# Shaping a helical minibinder against a GNAT acetyltransferase

A phenylalanine in a loop, accompanied by an isoleucine and two arginines, gave this binding site its character: an oily patch bordered by positive charge. The target was a GNAT family N-acetyltransferase from Actinomycetes, and the binder was a 78-residue miniprotein that met it with two helices. Nothing here was measured in a laboratory; all structures and binding effects were computed.

Target sequence: MENSGTEKSRQTNGAPGVDLGRSPRVVLRRITSHDQDEFLERVRATAGLNLPATPEAFQTFLGRFDEGRSAEGLLICLRDTGAIAGNININSIIRGRFQNGSLGYAAFAPYAGRGYMSEGLGLVLRHAFDELRLHRLEAQISPENKASIKLVQRHGFRYEGYSPDLLFIDGAWRGHDRWALTNDMHGIVPDAPHPTLPDR

Starting binder: PSPAEIMFQILVQMYQRMQQMRQYFYQQLFNAANSGDSSSSDGAEFKEEYEQFEKAFKAFKEMFENYDDYDPAADDDE

Co-folded model of the target and the binder:
Amino acid sequence: MENSGTEKSRQTNGAPGVDLGRSPRVVLRRITSHDQDEFLERVRATAGLNLPATPEAFQTFLGRFDEGRSAEGLLICLRDTGAIAGNININSIIRGRFQNGSLGYAAFAPYAGRGYMSEGLGLVLRHAFDELRLHRLEAQISPENKASIKLVQRHGFRYEGYSPDLLFIDGAWRGHDRWALTNDMHGIVPDAPHPTLPDR
Amino acid sequence: PSPAEIMFQILVQMYQRMQQMRQYFYQQLFNAANSGDSSSSDGAEFKEEYEQFEKAFKAFKEMFENYDDYDPAADDDE
């Protein structure tokens, strides 16, 4: 009879995501099933996050990411320990004449407030513009969320307007401020052909 | 307006709603683990609405993306 009591680890839960870039203190990488337990621990320990807090929700969340075809889930990890400090996702990637992605992000306790998310966003911008070849990134931020607004302002995002009464949730119609950064603001020559329409 | 401009306007409207619906969908998944009350019933109805809208959005997104890839010279037999 095979002795299954010596099964030590579930090595089949996947490998860490590919390294997508580094800054002095953090590394950017894709979220994979390997990250489930630490990710859930971070979400549960950090109040008020709009992220999955159960294994079932995590798998639904993870299943939406397809390496930047329509969405990409990214982790901001400490360079020295590998610890997950935050999450930045590029959602609803739309190609064609739009070439846009929408950012969602959260800093995890105990790493919040240390500038890791600012370093991480810088890496995400480089990845999105240089590797994914997007034209525009946006963040829909509640007007009350001053920390999020300051973060995107620090990286040169421009306020584009307010979208009032967009969705009825929790007993009220809710809207968001729209902040965006285009690739030309990131360094594209102004008269260059549109990077996503064919000169092909 | 051109067909491409109309498609883009529709896409942008769906996209904006999709982003907020996604945020709320994940919030409801959160809350379902902690509750079995009437918000669970609302969550089930919203989950269905979200999934239907997401399916429509994905179909429209693909049509929009393929429109920009159209090459009239390559599509002569139509």

The binder's first helix ran from target F98 and I94, across polar strand residues, to target A57 and F61. Its second helix lay along the target's I93–F98 loop. Each step was compared with the reference, meaning the best design so far. Swaps always name binder residues.

## The central strands and the neighbouring loop

Step 1 combined Y15F, R22N and E65S, and the variant was predicted to bind much more weakly. Binder Y15 had hydrogen-bonded to target N100 and E138, R22 to target S92, and E65 to the backbone of target R95. Phenylalanine lacks the hydroxyl and the other replacements are shorter, so several bonds may have failed together. No reliable pose emerged to confirm this.

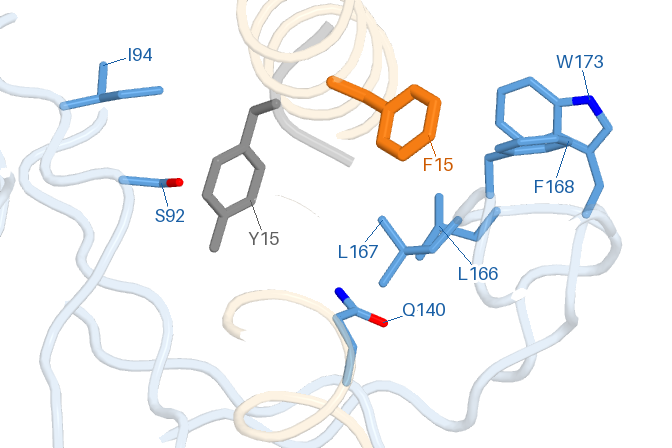
Y15F with target S92, I94, Q140 and L166, showing the old side chain in gray, the new one in orange and target residues in blue. Only one of the repeated predictions is pictured each time, with dashes for its possible hydrogen bonds; the text goes by what most predictions agree on, which may be fewer bonds.

In step 2, L11E with F64H also gave far weaker predicted binding. Binder L11 and F64 had both rested on target I94, and F64 also on R97 and F98. The variant could not be placed with confidence, but polar side chains probably made poor covers for this oily patch.

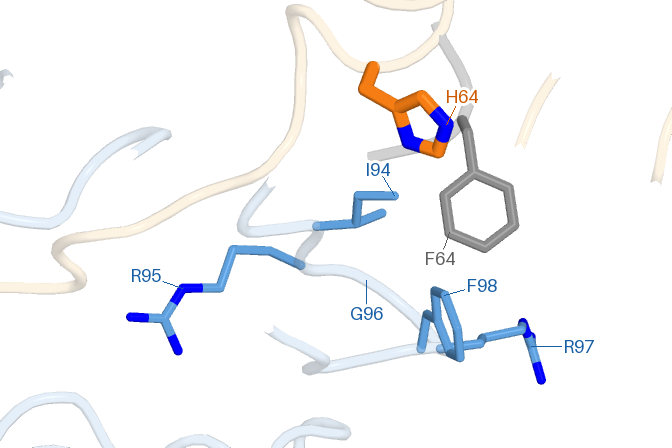
F64H, overlaid on the earlier pose, beside target I94, R97 and F98.

## The face of the second helix

With E54D alone, step 3 was predicted to bind more weakly. Binder E54 had only grazed target R64, and aspartate keeps the charge on a chain one carbon shorter. The new pose was uncertain, and so faint a contact did not explain the loss.

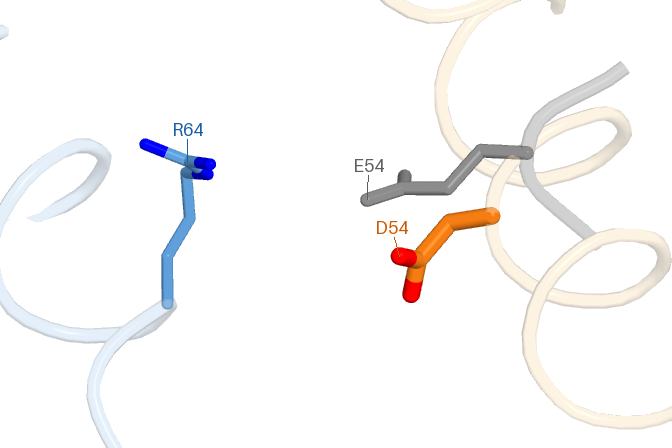
E54D near target R64.

Step 4, K61I with E65N, left predicted binding about unchanged. Binder I61 still lay against target I94 but lacked lysine's hydrogen bond to the I93 backbone. Binder N65 kept the bond to the target R95 backbone and packed against I94 instead of R95. Elsewhere, binder Y15 traded target E138 for bonds to S102 and the S92 backbone, binder F8 reached target R97, and binder L11 left I94. Gains and losses may have cancelled, and the starting design remained the reference.

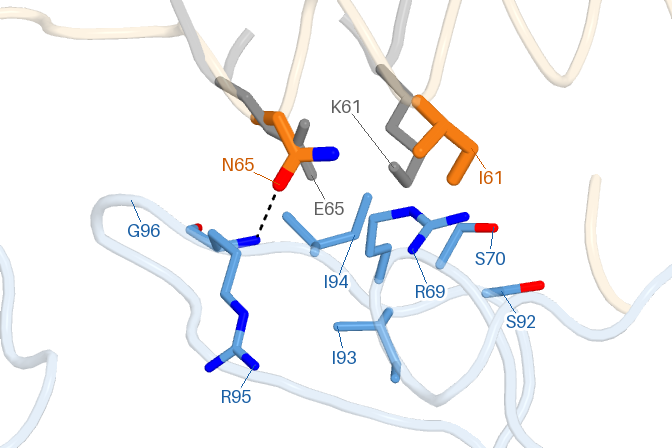
K61I and E65N beside target I93, I94 and R95.

## Hydrogen bonds from both helices

Y15F, Q23E and E65S together made predicted binding much weaker in step 5. Besides the bonds from binder Y15 and E65, the reference had a backbone-mediated hydrogen bond between binder Q23 and target N50. The variant had no dependable pose. It shared two swaps with step 1, which cast suspicion on that pair without separating their effects.

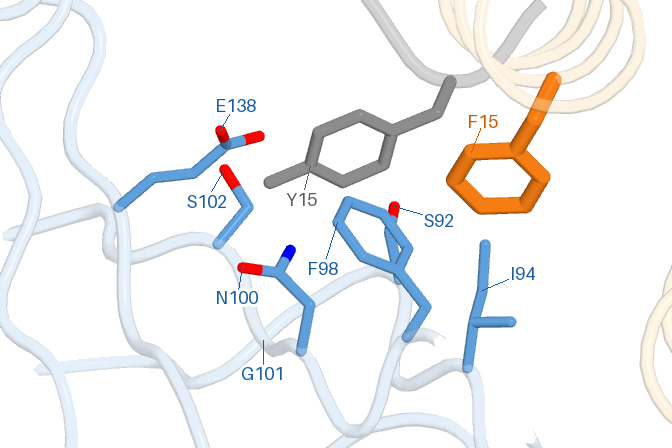
Y15F among target S92, F98, N100, S102 and E138.

Step 6 isolated E65S, which was predicted to bind more weakly. Although its placement was unresolved, serine was probably too short to reach the target R95 backbone as glutamate and asparagine had. The loss was smaller than in steps 1 and 5, suggesting that the accompanying swaps there had added damage.

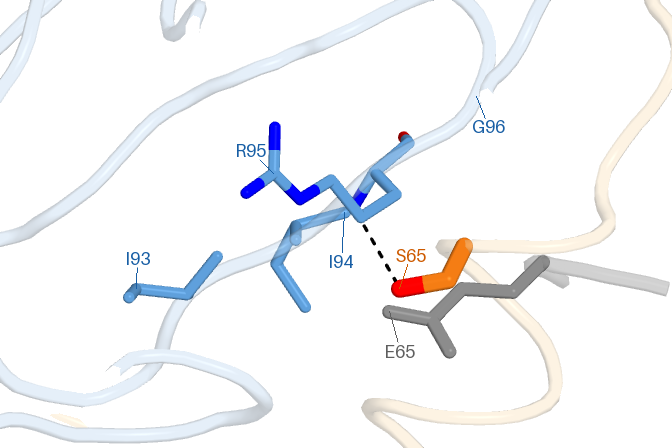
E65S beside target I94, R95 and G96.

Predicted binding fell sharply with Q20W and E65L in step 7. Binder Q20 had nestled against target L166, L167 and H176, hydrogen-bonding to H176 and the L167 backbone. Tryptophan may have crowded that space, while a leucine side chain at binder position 65 could not bond to target R95. No trustworthy pose distinguished these explanations.

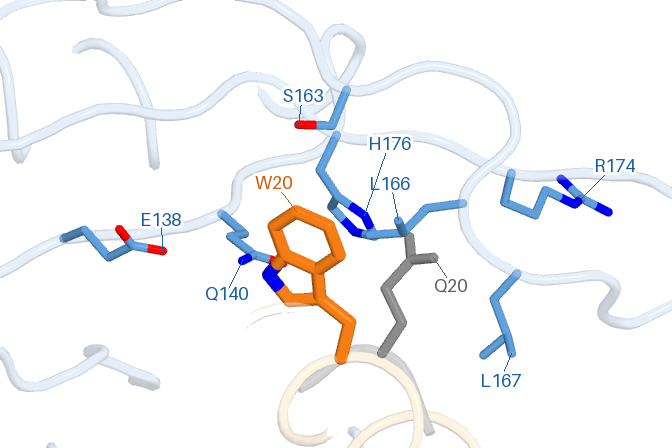
Q20W, laid onto the earlier pose, with target L166, L167 and H176.

Step 8 made the single swap E65F and was predicted to bind far more weakly. The ring's position was undetermined, but it had no polar group to replace glutamate's bond to the target R95 backbone. Its bulk might explain why it fared worse than serine.

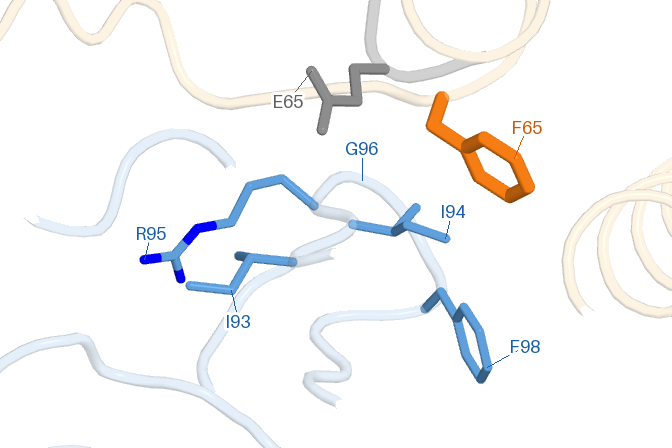
E65F, superimposed on the earlier pose, near target I94, R95 and F98.

## Along the first helix and across to the loop

Q16N, in step 9, weakened predicted binding. Binder Q16 had leaned on target L166. Asparagine offers the same amide with less reach and may have fallen short of the target surface, though the model gave no firm placement.

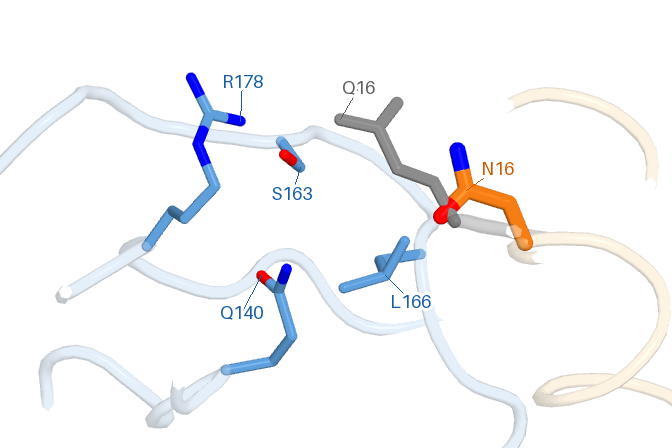
Q16N with target Q140, L166 and R178.

The L11W variant of step 10 was likewise predicted to bind more weakly. Binder L11 had touched target I94, and no secure pose was found for its replacement. Both side chains are hydrophobic, so the size or shape of the indole was a plausible cause.

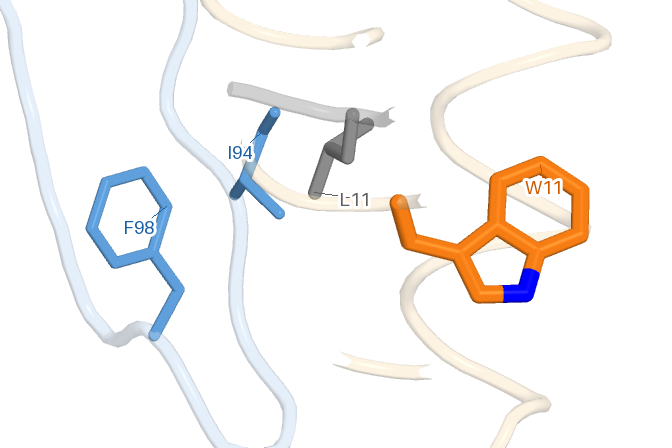
L11W beside target I94 and F98.

Step 11 paired Y24F with F25Y, and predicted binding declined. Binder Y24 had packed against target I169, whereas F25 had only brushed target T60. The pair effectively moved a hydroxyl from one ring to the next. With the new pose in doubt, the contacts offered no clear reason.

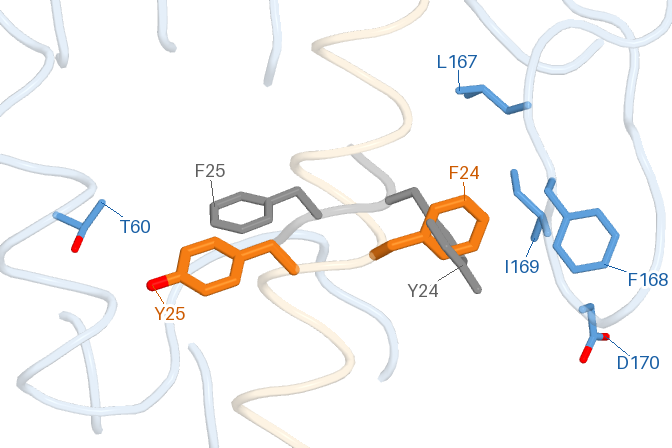
Y24F and F25Y with target T60, F168 and I169.

For step 12, Y15R, Q19S and F57T produced a design predicted to bind much more weakly. Binder Y15 and F57 had both covered target I94, while Q19 had hydrogen-bonded to target S92 and S102. Removing two rings and shortening a polar side chain probably dismantled much of the centre, and no convincing pose remained.

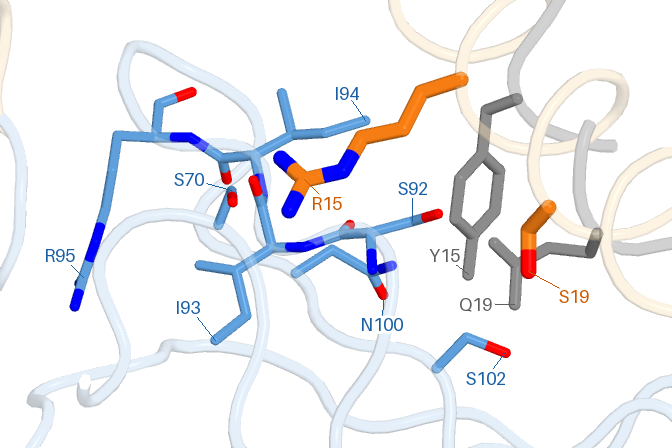
Y15R and Q19S, overlaid on the earlier pose, with target S92, I94, N100 and S102.

L11I and F64D brought another steep drop in predicted binding in step 13, with no settled pose. Isoleucine preserved the oily character of binder L11, but aspartate put a small charged group where binder F64 had covered target I94 and F98. That seemed the likelier cause, despite target R97 nearby, although neither swap was tested alone.

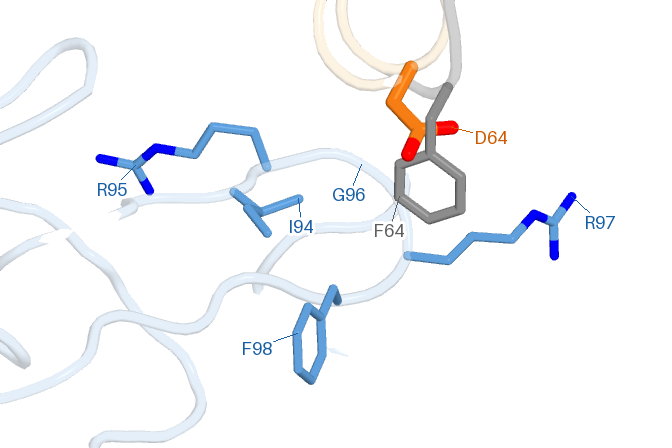
F64D, placed on the earlier pose, beside target I94, R97 and F98.

Step 14 introduced Q16H, and the design was predicted to bind much more tightly. Where glutamine had touched target L166, histidine hydrogen-bonded to target E138 and R178 and packed against R178. An imidazole can both donate and accept hydrogen bonds and presents a flat face to arginine, which may have suited this pair better than either amide did.

The pose also shifted, with the same changes at binder F8, L11 and Y15 as in step 4. Those had accompanied no gain there, which pointed to histidine's own contacts as the benefit. The Q16H design became the reference.

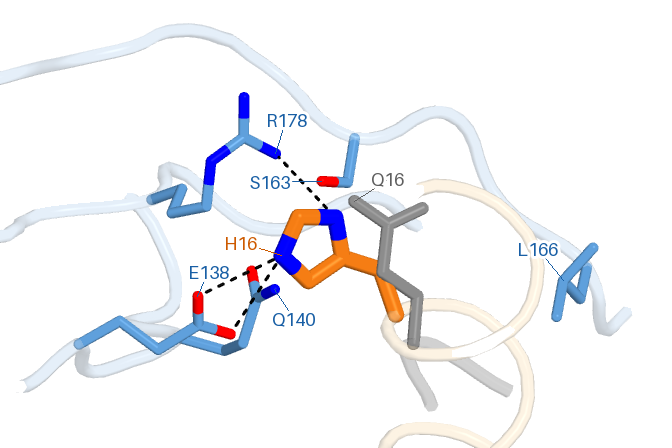
Q16H with target E138, L166 and R178.

Step 15 repeated E65F on this new reference, and predicted binding was again far weaker. Binder E65 had been touching target I94 and R95 and bonding to the R95 backbone, whereas the variant lacked a credible pose. H16 evidently could not compensate for phenylalanine here, so E65 stayed.

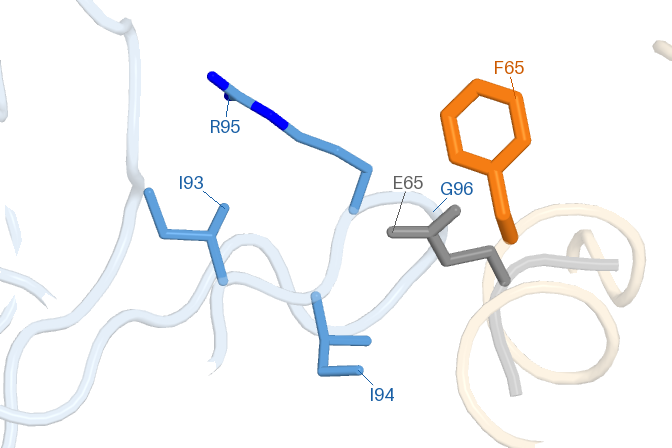
E65F next to target I93, I94, R95 and G96.

## The later turns of the first helix and the rim

With Q19H, Q20M and A33E, step 16 was predicted to bind more tightly. Binder H19 kept glutamine's bond to target S92 and added packing against S92 and S102. Binder Q20 had only skimmed the target in the shifted pose, but M20 settled against target Q140, L166, L167 and H176, plausibly because a flexible, oily chain suited the leucines.

Binder A33 had made no lasting contact. E33 hydrogen-bonded to target T60, made a backbone-mediated bond with T54, and touched A57 and the like-charged E56. Binder Q27 and N34 also gained contacts along target N50–P52, while binder F30 lost target A57. All three swaps were carried forward, with their separate contributions unknown.

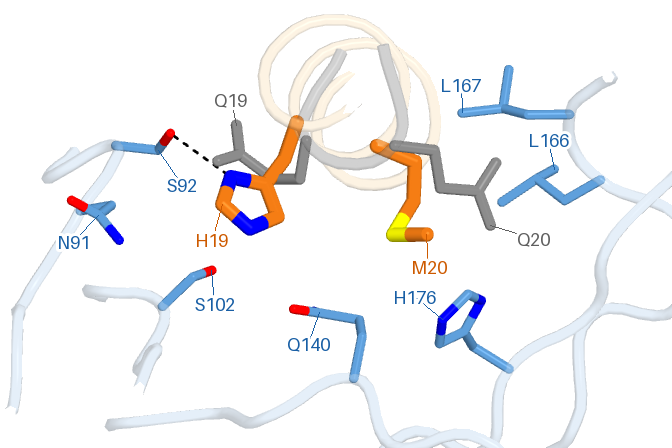
Q19H and Q20M with target S92, S102, Q140, L166 and L167.

Step 17 added F30I and E45R, and predicted binding tightened further. Binder F30 had rested on target L51, P52 and F61, whereas the smaller I30 met A57 and T60. Binder Y26 picked up target F61, perhaps using room the ring had vacated. Meanwhile, binder R22 approached the like-charged target R64, and binder M20 lost target H176. Binder position 45 made no steady contact before or after, but its charge reversal could still have mattered. Both swaps entered the reference.

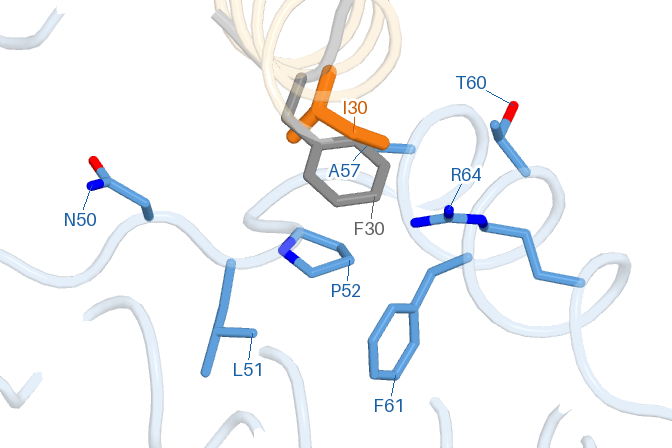
F30I among target L51, P52, A57, T60 and F61.

In step 18, K47R with E65S was predicted to bind more weakly. Binder K47 had no stable partner, and R47 merely grazed target T60. S65 gave up glutamate's packing against target I94 and R95 and its bond to the R95 backbone, while binder K61 lost a bond to the target R69 backbone. This fitted the idea from step 6 that serine lacked reach, and neither swap was kept.

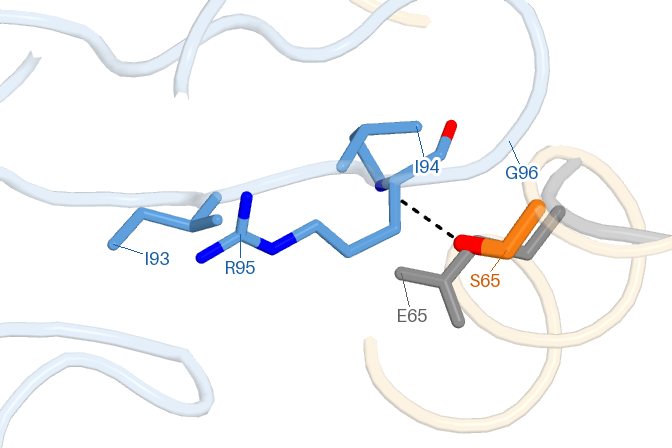
E65S near target I93, I94 and R95.

## The interface as a whole

The best design came from step 17 and carried Q16H, Q19H, Q20M, F30I, A33E and E45R. It was predicted to bind much more tightly than the start, with a confidently modelled interface.

Final binder: PSPAEIMFQILVQMYHRMHMMRQYFYQQLINAENSGDSSSSDGARFKEEYEQFEKAFKAFKEMFENYDDYDPAADDDE

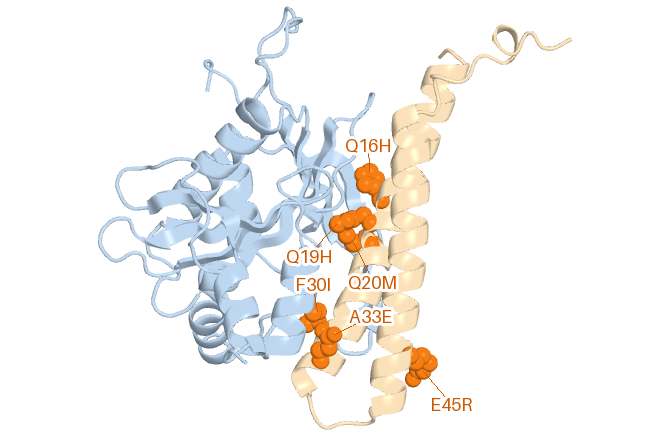
The final complex, with the target pale blue, the binder pale orange and side chains that differ from the start as orange spheres.

At the central strands, the predictions favored rings that could also form hydrogen bonds. Binder H16, against target E138 and R178, had the clearest support. Binder Y15 bonded to target S92, N100 and S102, and H19 to S92, though these positions were only changed in combinations. Grouped swaps also favored a flexible hydrophobic residue at binder position 20, a compact one at 30, and glutamate at 33 reaching target T60.

At the loop, the favored design covered target I94 and F98 with binder aromatics F8, Y15 and F64, and paired binder D68 with target R97. Binder position 65 did best with a polar side chain able to reach the target R95 backbone. The predictions argued against serine or phenylalanine there, asparagine at 16, tryptophan at 11 and aspartate at 54, and against the tested combinations that removed Y15 or put a polar residue in place of F64.